# Substitutions in an antibody Fv against a Paracoccaceae aldehyde-activating protein

Target, aldehyde-activating protein from Paracoccaceae: MAASCLCGACRFTLPGPAGEITACHCHQCRSLSGHYSASFDVEEAAVEWLSRDGLAEYRTKGGGVRGFCNGCGSSLWFRAADGGFSVEAGAVDGPTGGRLAGHIFVAEKGRYYAIDDGLPQVPGWE

Starting Fv, numbered sequentially along each chain: VH: EVTLKESGPALVKPTQTLTLTCTFSGFKFNSKRAYIGWIRQPPGKALEWLANIRSNDKKKYNPSLKNRLTISKDTSKNQVVLTMTNMDPVDTATYYCARFILFSFEVWGQGTMVTVSS VL: DIQMTQSPSSLSASVGDRVTITCLASEDVYKVLAWYQQKPGKAPKLLIYAAKNLDSGVPSRFSGSGSGTDYTLTISSLQPEDFATYYCQQDYTGLITFGGGTKVEIK

Co-folded model of the target and the binder:
């Protein structure tokens, strides 16, 4: 699958299909993405970069790293402190081959929207 | 192919500590969506969840057994270890390890029977 | 703790029958509910996750439904390989509990 930021400065490929996509409603994910984060797991070693020209990183207090484009602001990926890697479904240029499977950190959900897709919801993820 | 296999003693005396090892293969234990968990089943009885561990060392325990249980991992050996202290004959059961993804146990080990008797 | 009350505890049925198993949670579990099949001497096998989704390779005669506190597993036309014990499971808070099981036997 091909993935990129809005402006094209960040471009990469990754294996598909995405499989189960998880919506995270925590404050960090909402701040980073402008809504909730919808992401799926990827082996980082399987990601092939075509361009990193705009790639920037933000280190969280929890030790994770968030990848984004510093030109257009597109949120791209997250690397957990333990090395787990996930990609934003919205960064994939075509069909992901996956579906939203559930919602985590619903206790931190924004008040401006409802979740009414009938999928599982949990208050946290711990 | 994802597999898990339980190992440990078949017989334990009352008051002893049980140590069980889950050896897994076919996946990396590094997903924020995944746990390795332990479940037991006394003969003819229902399933009872014991503990879950995630790759970042987050742990959850059955509250009724929390003071007797410890779960740990050794990622270099692809192993998760459960210890249960002060074993009693009522703890006689088949013990399973299983991979938990999001909301369910998707892949189970074959189980190991542990008998607690004098 | 969220208690899962499963009913009936056992039932007898014939091949071809429609079978319905009920799982009642003590509080809303928001569809964070799974169903497992277990045959004697074997580990449990996942059938249904997220209340209604069939696991890979599970026959379409199995279906899950429900919301809130009330959940149902249905076998539309019972087959000989379906005689087993069935368990529901919730994970709404991360403190997992199972139902007491329903044994499905040949009539």
């Amino acid at each position: 699958m091909a993935a990129s930021c809005l402006c094209g400065a960040c471009r990469f490929t990754l294996p598909g299909p995405a499989g189960e996509i998880t919506a995270c409603h925590c404050h960090q994910c909402r701040s980073l993405s402008g809504h909730y984060s919808a992401s799926f797991d990827v082996e980082e070693a399987a990601v092939e970069w075509l361009s990193r020209d705009g790639l920037a990183e933000y280190r969280t207090k929890g030790g994770g790293v968030r990848g984004f484009c510093n030109g257009c602001g597109s949120s791209l990926w997250f690397r957990a402190a333990d090395g787990g890697f996930s990609v934003e479904a919205g960064a994939v240029d075509g069909p992901t081959g996956g579906r939203l499977a559930g919602h985590i950190f619903v206790a931190e959900k924004g008040r401006y929207y409802a979740i009414d897709d009938g999928l599982p919801q949990v208050p946290g993820w711990e | 192919e994802v597999t898990l296999k339980e190992s440990g003693p078949a017989l334990v005396k009352p008051t002893q500590t049980l140590t069980l090892t889950c050896t897994f293969s076919g996946f990396k234990f590094n997903s924020k969506r995944a746990y390795i968990g332990w479940i037991r089943q006394p003969p003819g009885k229902a399933l009872e969840w014991l503990a879950n561990i995630r790759s970042n060392d987050k742990k959850k325990y059955n509250p009724s057994l929390k003071n007797r249980l410890t779960i740990s991992k050794d990622t270099s050996k692809n192993q998760v270890v459960l210890t249960m202290t002060n074993m009693d004959p009522v703890d006689t059961a088949t013990y399973y390890c299983a991979r938990f993804i999001l909301f369910s146990f998707e892949v189970w080990g074959q189980g190991t029977m542990v008998t607690v008797s004098s | 703790d969220i208690q899962m009350t499963q009913s009936p505890s056992s039932l007898s049925a014939s091949v071809g029958d429609r079978v319905t198993i009920t799982c009642l949670a003590s509080e809303d579990v928001y569809k964070v509910l799974a169903w497992y099949q277990q045959k004697p001497g074997k580990a449990p096998k996942l059938l249904i996750y997220a209340a209604k989704n069939l696991d890979s390779g599970v026959p379409s005669r199995f279906s899950g439904s429900g919301s809130g506190t009330d959940y149902t597993l249905t076998i539309s036309s019972l087959q000989p390989e379906d005689f087993a014990t069935y368990y529901c499971q919730q994970d709404y808070t991360g403190l997992i509990t199972f139902g007491g099981g329903t044994k499905v036997e040949i009539k």

All structures and binding effects described here are computed predictions, not measurements.

## Heavy p.Glu106Arg

Heavy Glu106 in CDR-H3 sits close to another negative charge, target Glu20. Its substitution by arginine is strongly favored by the calculation. Arg106 forms a salt bridge with Glu20, probably turning repulsion into attraction. Heavy Arg54 and Phe100 also gain contact with target Trp125, and heavy Leu102 with target Ile104. This mutant becomes the template, the design used for further substitutions until another outranks it.

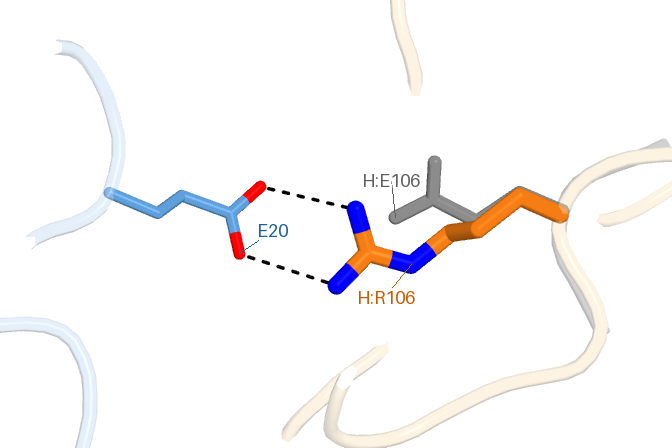
Heavy p.Glu106Arg beside target Glu20, with the old side chain gray, the new one orange and the target blue. Each close-up shows one of several predicted models, with close polar atoms joined by dashes; the discussion ignores those that don't recur across predictions.

## Heavy p.Phe103Val; light p.Tyr49Asn and p.Asp91Leu

Heavy Phe103 in CDR-H3 rests against target Gly102, Pro120 and Val122. Light Tyr49, a framework residue, hydrogen-bonds to target Glu20, while light Asp91 in CDR-L3 grazes target Val122 and Trp125. The mutant comes out far behind in the prediction. No reliable binding arrangement emerges, so lost aromatic packing is only a possible cause.

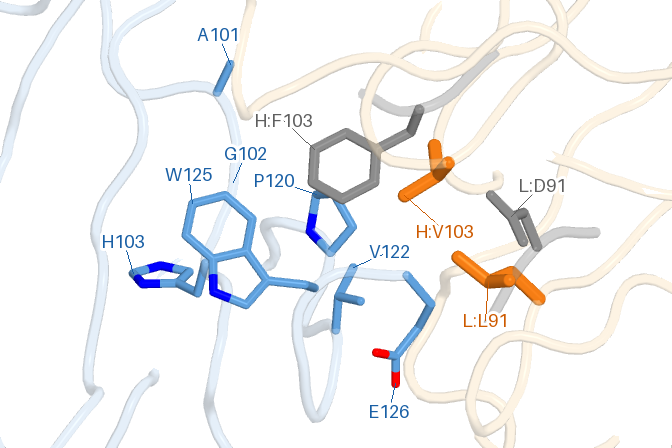
Heavy p.Phe103Val and light p.Asp91Leu with target Gly102, Pro120, Val122 and Trp125.

## Light p.Ala50Lys

Light Ala50 in CDR-L2 touches target Pro120. Lysine here is heavily disfavored by the calculation, and the Fv cannot be placed with confidence. A long, charged side chain may not fit where a methyl group meets the proline ring.

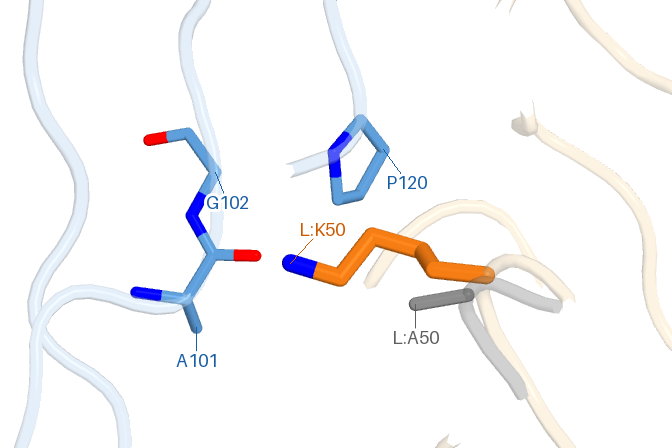
Light p.Ala50Lys, overlaid on the template's pose, with target Ala101, Gly102 and Pro120.

## Heavy p.Arg33Tyr; light p.Val32Asp

Heavy Arg33 in CDR-H1 makes a salt bridge with target Asp41 and a hydrogen bond to target Thr22. Light Val32 in CDR-L1 contacts target Pro120 and Val122. In the prediction, this pair falls far behind. Tyr33 touches both former partners and bonds to target Ser39 but lacks the salt bridge, while Asp32 loses Pro120. Removing a charge pair and putting an acid against nonpolar residues could both hurt.

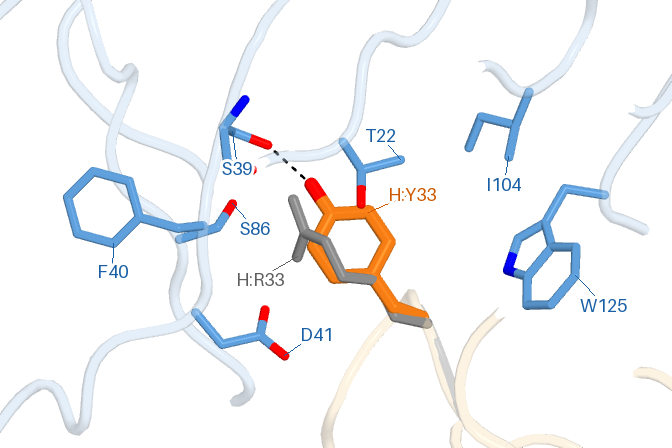
Heavy p.Arg33Tyr with target Thr22, Ser39 and Asp41.

## Heavy p.Arg106Lys; light p.Tyr49Trp

Both original residues engage target Glu20, heavy Arg106 through a salt bridge and light Tyr49 through a hydrogen bond and packing. The calculation strongly disfavors the mutant. Lys106 keeps the bridge, and Trp49 lies against target Glu20 and Ala101 without the hydrogen bond. These modest changes do not readily explain so large a drop.

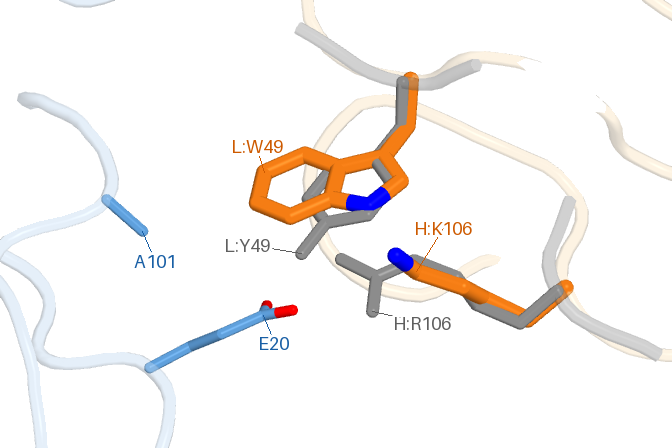
Light p.Tyr49Trp and heavy p.Arg106Lys with target Glu20 and Ala101.

## Heavy p.Phe103Ile; light p.Tyr92Phe

Heavy Phe103 shares target Val122 with light Tyr92 of CDR-L3, which also covers target Gln121 and Pro123. This mutant lands far behind in the prediction, with no dependable pose. Both positions stay hydrophobic, suggesting that the ring at heavy 103 or the hydroxyl at light 92 matters.

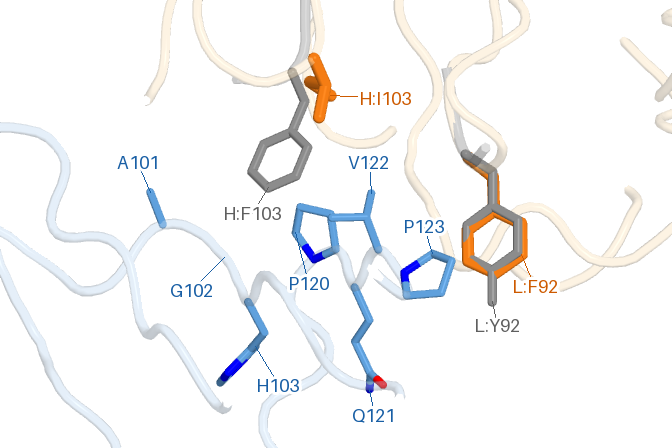
Light p.Tyr92Phe and heavy p.Phe103Ile, overlaid on the template's pose, with target Gly102 and Pro120 through Pro123.

## Heavy p.Leu102Phe

Heavy Leu102 in CDR-H3 nestles against target Ile104 and Trp125. Phenylalanine is sharply disfavored by the calculation. Its ring meets target Thr22 and Ala101 instead. Heavy Phe100 loses Trp125, and heavy Phe103 trades target Gly102 for Trp125, so the extra bulk appears to disturb the loop's packing.

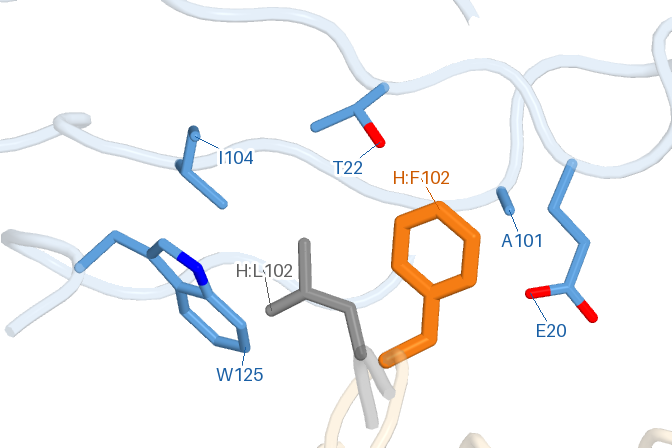
Heavy p.Leu102Phe with target Thr22, Ala101, Ile104 and Trp125.

## Heavy p.Tyr35Phe and p.Arg54Phe; light p.Lys31Asn

Heavy Tyr35 (CDR-H1) and Arg54 (CDR-H2) both touch target Trp125. Light Lys31 (CDR-L1) contacts target Gly118 and Pro120, hydrogen-bonding to the glycine's backbone. Together the substitutions come out ahead in the prediction and join the template.

Both phenylalanines meet Trp125, Phe54 also reaches target Glu126, and Asn31 preserves the backbone bond. Heavy Lys32 gains target Phe78 and Ala80, and heavy Asn56 bonds to Glu126. A more aromatic setting for Trp125 may help, though no substitution can be credited alone.

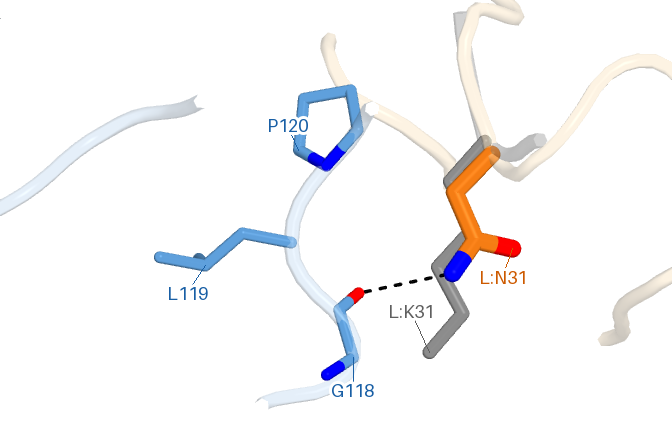
Light p.Lys31Asn with target Gly118, Leu119 and Pro120.

## Heavy p.Ser31Gly and p.Phe100Met; light p.Tyr92Glu

Heavy Ser31 (CDR-H1) hydrogen-bonds to target Asp41, heavy Phe100 (CDR-H3) touches target Trp125, and light Tyr92 spans target Gln121 through Pro123. The prediction puts this mutant far behind. None of the replacements holds a firm contact, and heavy Lys32 shifts, losing its bond to the Trp125 backbone. The accumulated losses probably explain the result.

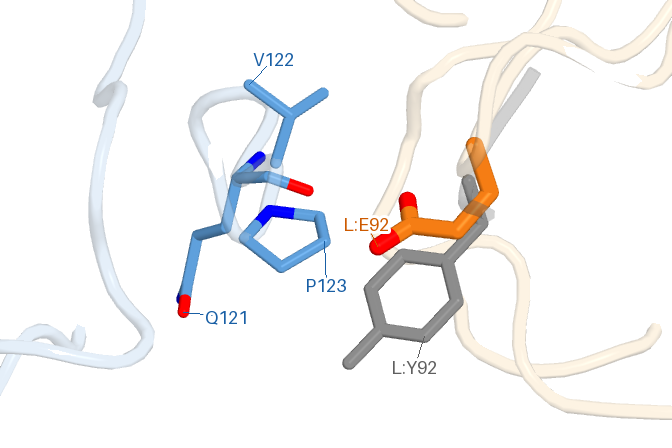
Light p.Tyr92Glu with target Gln121, Val122 and Pro123.

## Heavy p.Lys28Tyr, p.Arg33Tyr and p.Phe103Tyr

In this template, heavy Lys28 (CDR-H1) and Arg33 form salt bridges with target Glu43 and Glu20, respectively, while heavy Phe103 contacts target Gly102, Pro120 and Val122. The three tyrosines are strongly disfavored by the calculation, leaving the pose uncertain. Losing two positive charges or burying a hydroxyl could be responsible.

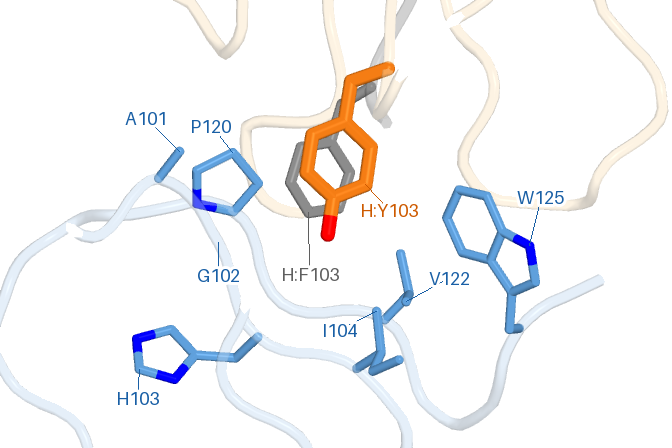
Heavy p.Phe103Tyr with target Gly102, Pro120 and Val122.

## Heavy p.Arg33Leu and p.Ala34Ser

Heavy Arg33 bonds to target Glu20 and Thr22, and its CDR-H1 neighbor Ala34 only brushes target Trp125. This mutant comes out behind in the prediction. Ser34 remains peripheral, while Leu33 touches Thr22 but makes neither polar bond, which is the likelier cost.

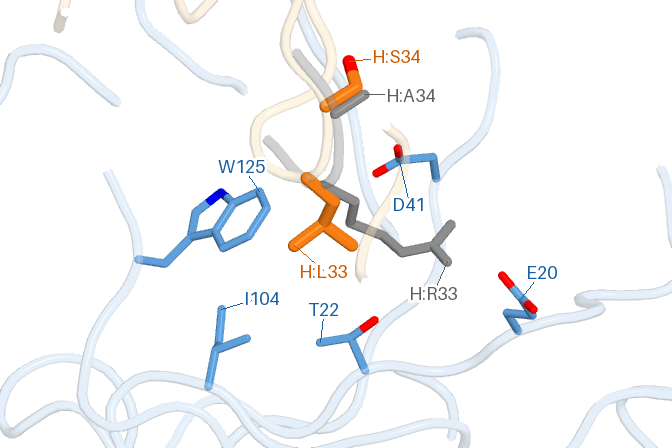
Heavy p.Arg33Leu and p.Ala34Ser with target Glu20, Thr22 and Trp125.

## Heavy p.Arg106His; light p.Asn31Phe

Heavy Arg106 pairs with target Glu20, and light Asn31 bonds to the backbone of target Gly118. The calculation disfavors their replacement by a wide margin. His106, shorter and mostly neutral, has no stable partner. Phe31 lies along target Gly118 through Pro120, but its packing apparently cannot offset two lost polar interactions.

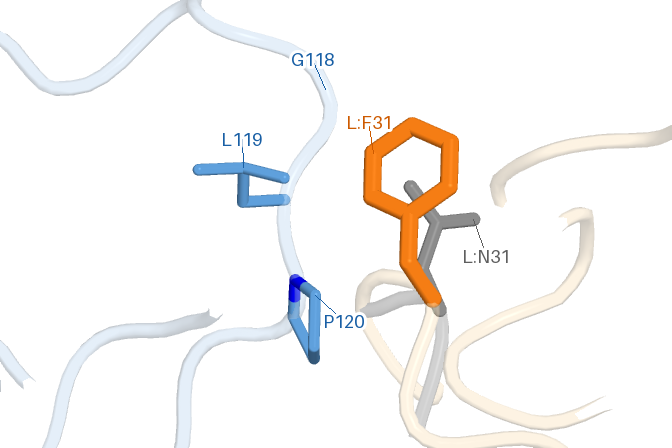
Light p.Asn31Phe with target Gly118, Leu119 and Pro120.

## Heavy p.Phe54Met; light p.Tyr92Leu

Heavy Phe54 covers target Trp125 and Glu126, and light Tyr92 covers target Gln121 through Pro123. The mutant finishes behind the template in the prediction. Met54 retains both partners, but Leu92 loses Gln121, and the bridge between heavy Arg33 and target Glu20 disappears. Flat rings may fit these surfaces better than aliphatic chains.

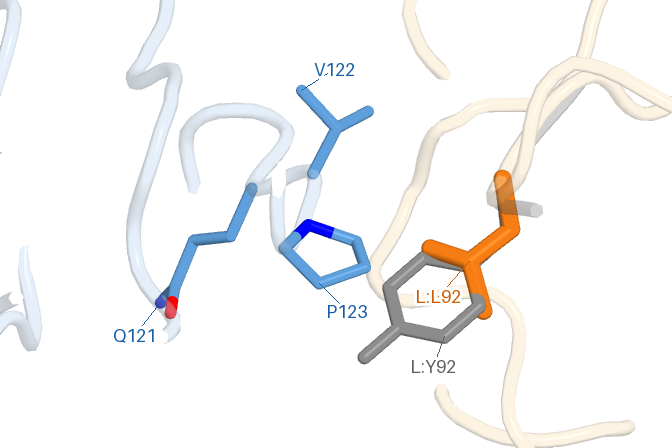
Light p.Tyr92Leu with target Gln121, Val122 and Pro123.

## Heavy p.Arg33Ser

Here heavy Arg33, the partner of target Glu20 and Thr22, changes alone. Serine is heavily disfavored by the calculation. It hydrogen-bonds to target Asp41 instead, while heavy Lys32, Lys60 and Leu102 each lose a contact. As with the tyrosine and leucine mutants, this acidic patch seems to prefer a long, positive side chain.

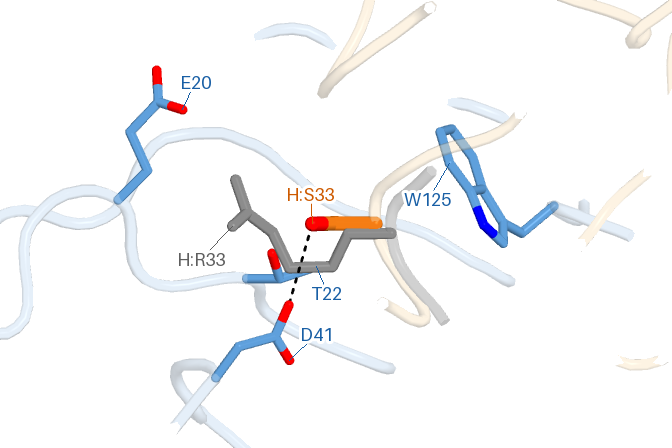
Heavy p.Arg33Ser with target Glu20, Thr22 and Asp41.

## Heavy p.Lys60Phe; light p.Tyr30Val and p.Asn31Asp

All three original residues hydrogen-bond to the target's backbone: heavy Lys60 (CDR-H2) at Trp125, light Tyr30 (CDR-L1) at Gln121 and light Asn31 at Gly118. The combination comes out far behind in the prediction. Without a trustworthy model of the complex, the contacts cannot show why.

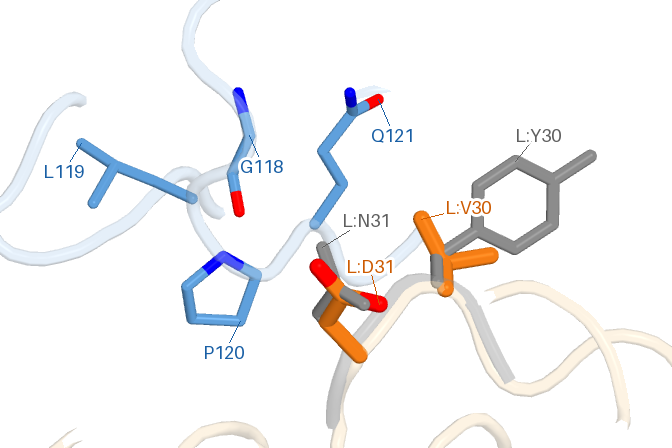
Light p.Tyr30Val and p.Asn31Asp, overlaid on the template's pose, with target Gly118 through Gln121.

## Light p.Tyr30Phe and p.Tyr49Pro

Light Tyr30 bonds backbone to backbone with target Gln121, and light Tyr49 hydrogen-bonds to target Glu20. The calculation favors this mutant, which becomes the template. Phe30 keeps the backbone bond and now packs against Gln121, as does light Val32, while Pro49 makes no lasting contact. Closer packing may outweigh the lost bond to Glu20, although neither substitution is tested alone.

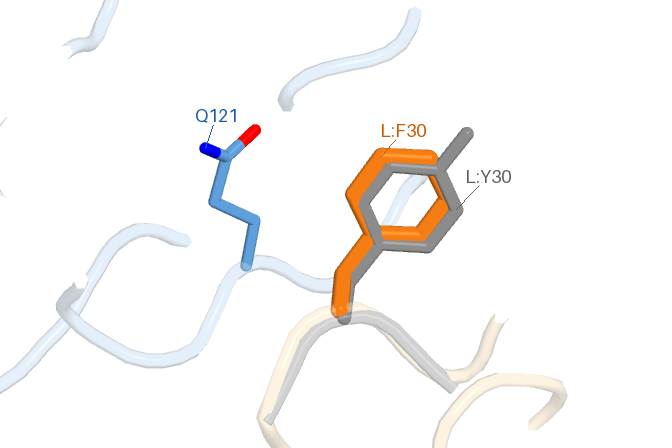
Light p.Tyr30Phe with target Gln121.

## Light p.Val32His and p.Tyr92Val

Between them, light Val32 and Tyr92 cover target Pro120 through Pro123. Replacing both leaves the mutant far behind in the prediction, with its placement unresolved. Histidine may crowd this stretch, while valine may be too short to stand in for tyrosine.

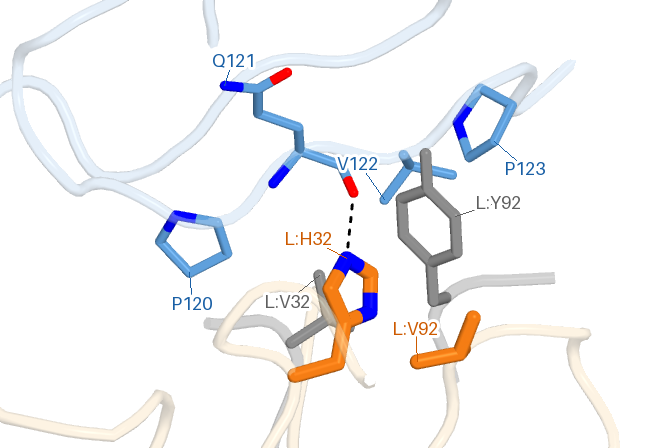
Light p.Val32His and p.Tyr92Val with target Pro120 through Pro123.

## The resulting design and the target's preferences

The best design carries heavy p.Tyr35Phe, p.Arg54Phe and p.Glu106Arg with light p.Tyr30Phe, p.Lys31Asn and p.Tyr49Pro. It comes out far ahead of the start in the prediction, with a confidently modelled interface.

Final Fv: VH: EVTLKESGPALVKPTQTLTLTCTFSGFKFNSKRAFIGWIRQPPGKALEWLANIFSNDKKKYNPSLKNRLTISKDTSKNQVVLTMTNMDPVDTATYYCARFILFSFRVWGQGTMVTVSS VL: DIQMTQSPSSLSASVGDRVTITCLASEDVFNVLAWYQQKPGKAPKLLIPAAKNLDSGVPSRFSGSGSGTDYTLTISSLQPEDFATYYCQQDYTGLITFGGGTKVEIK

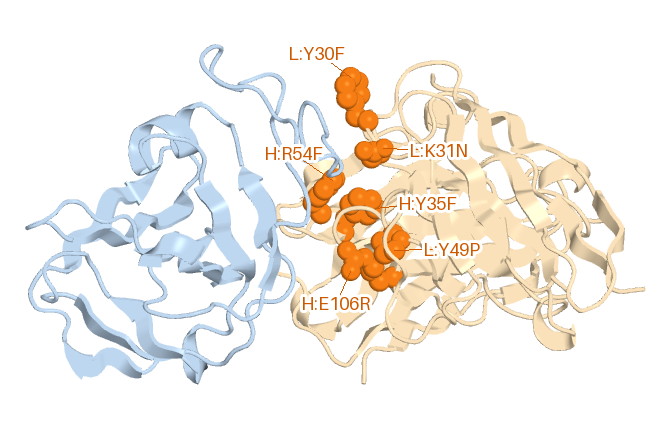
The final complex, with the target pale blue, the binder pale orange and side chains that differ from the start as orange spheres.

The predictions favor positive side chains facing the target's acids: heavy Arg106 at Glu20, heavy Arg33 near Thr22 and Asp41 and, on weaker evidence, heavy Lys28 at Glu43. Around target Trp125 they favor nonpolar packing from phenylalanines at heavy 35, 54 and 100 and leucine at heavy 102.

Along target Pro120 through Pro123, the preferred design combines rings at heavy 103, light 30 and light 92 with small nonpolar residues at light 32 and 50. Light Asn31 supplies a hydrogen bond to target Gly118.

Single substitutions argue for avoiding glutamate at heavy 106, serine at heavy 33, phenylalanine at heavy 102 and lysine at light 50. Every mutant that replaces heavy Phe103 or light Tyr92 is also disfavored by the calculation, though each carries other substitutions that may share the blame.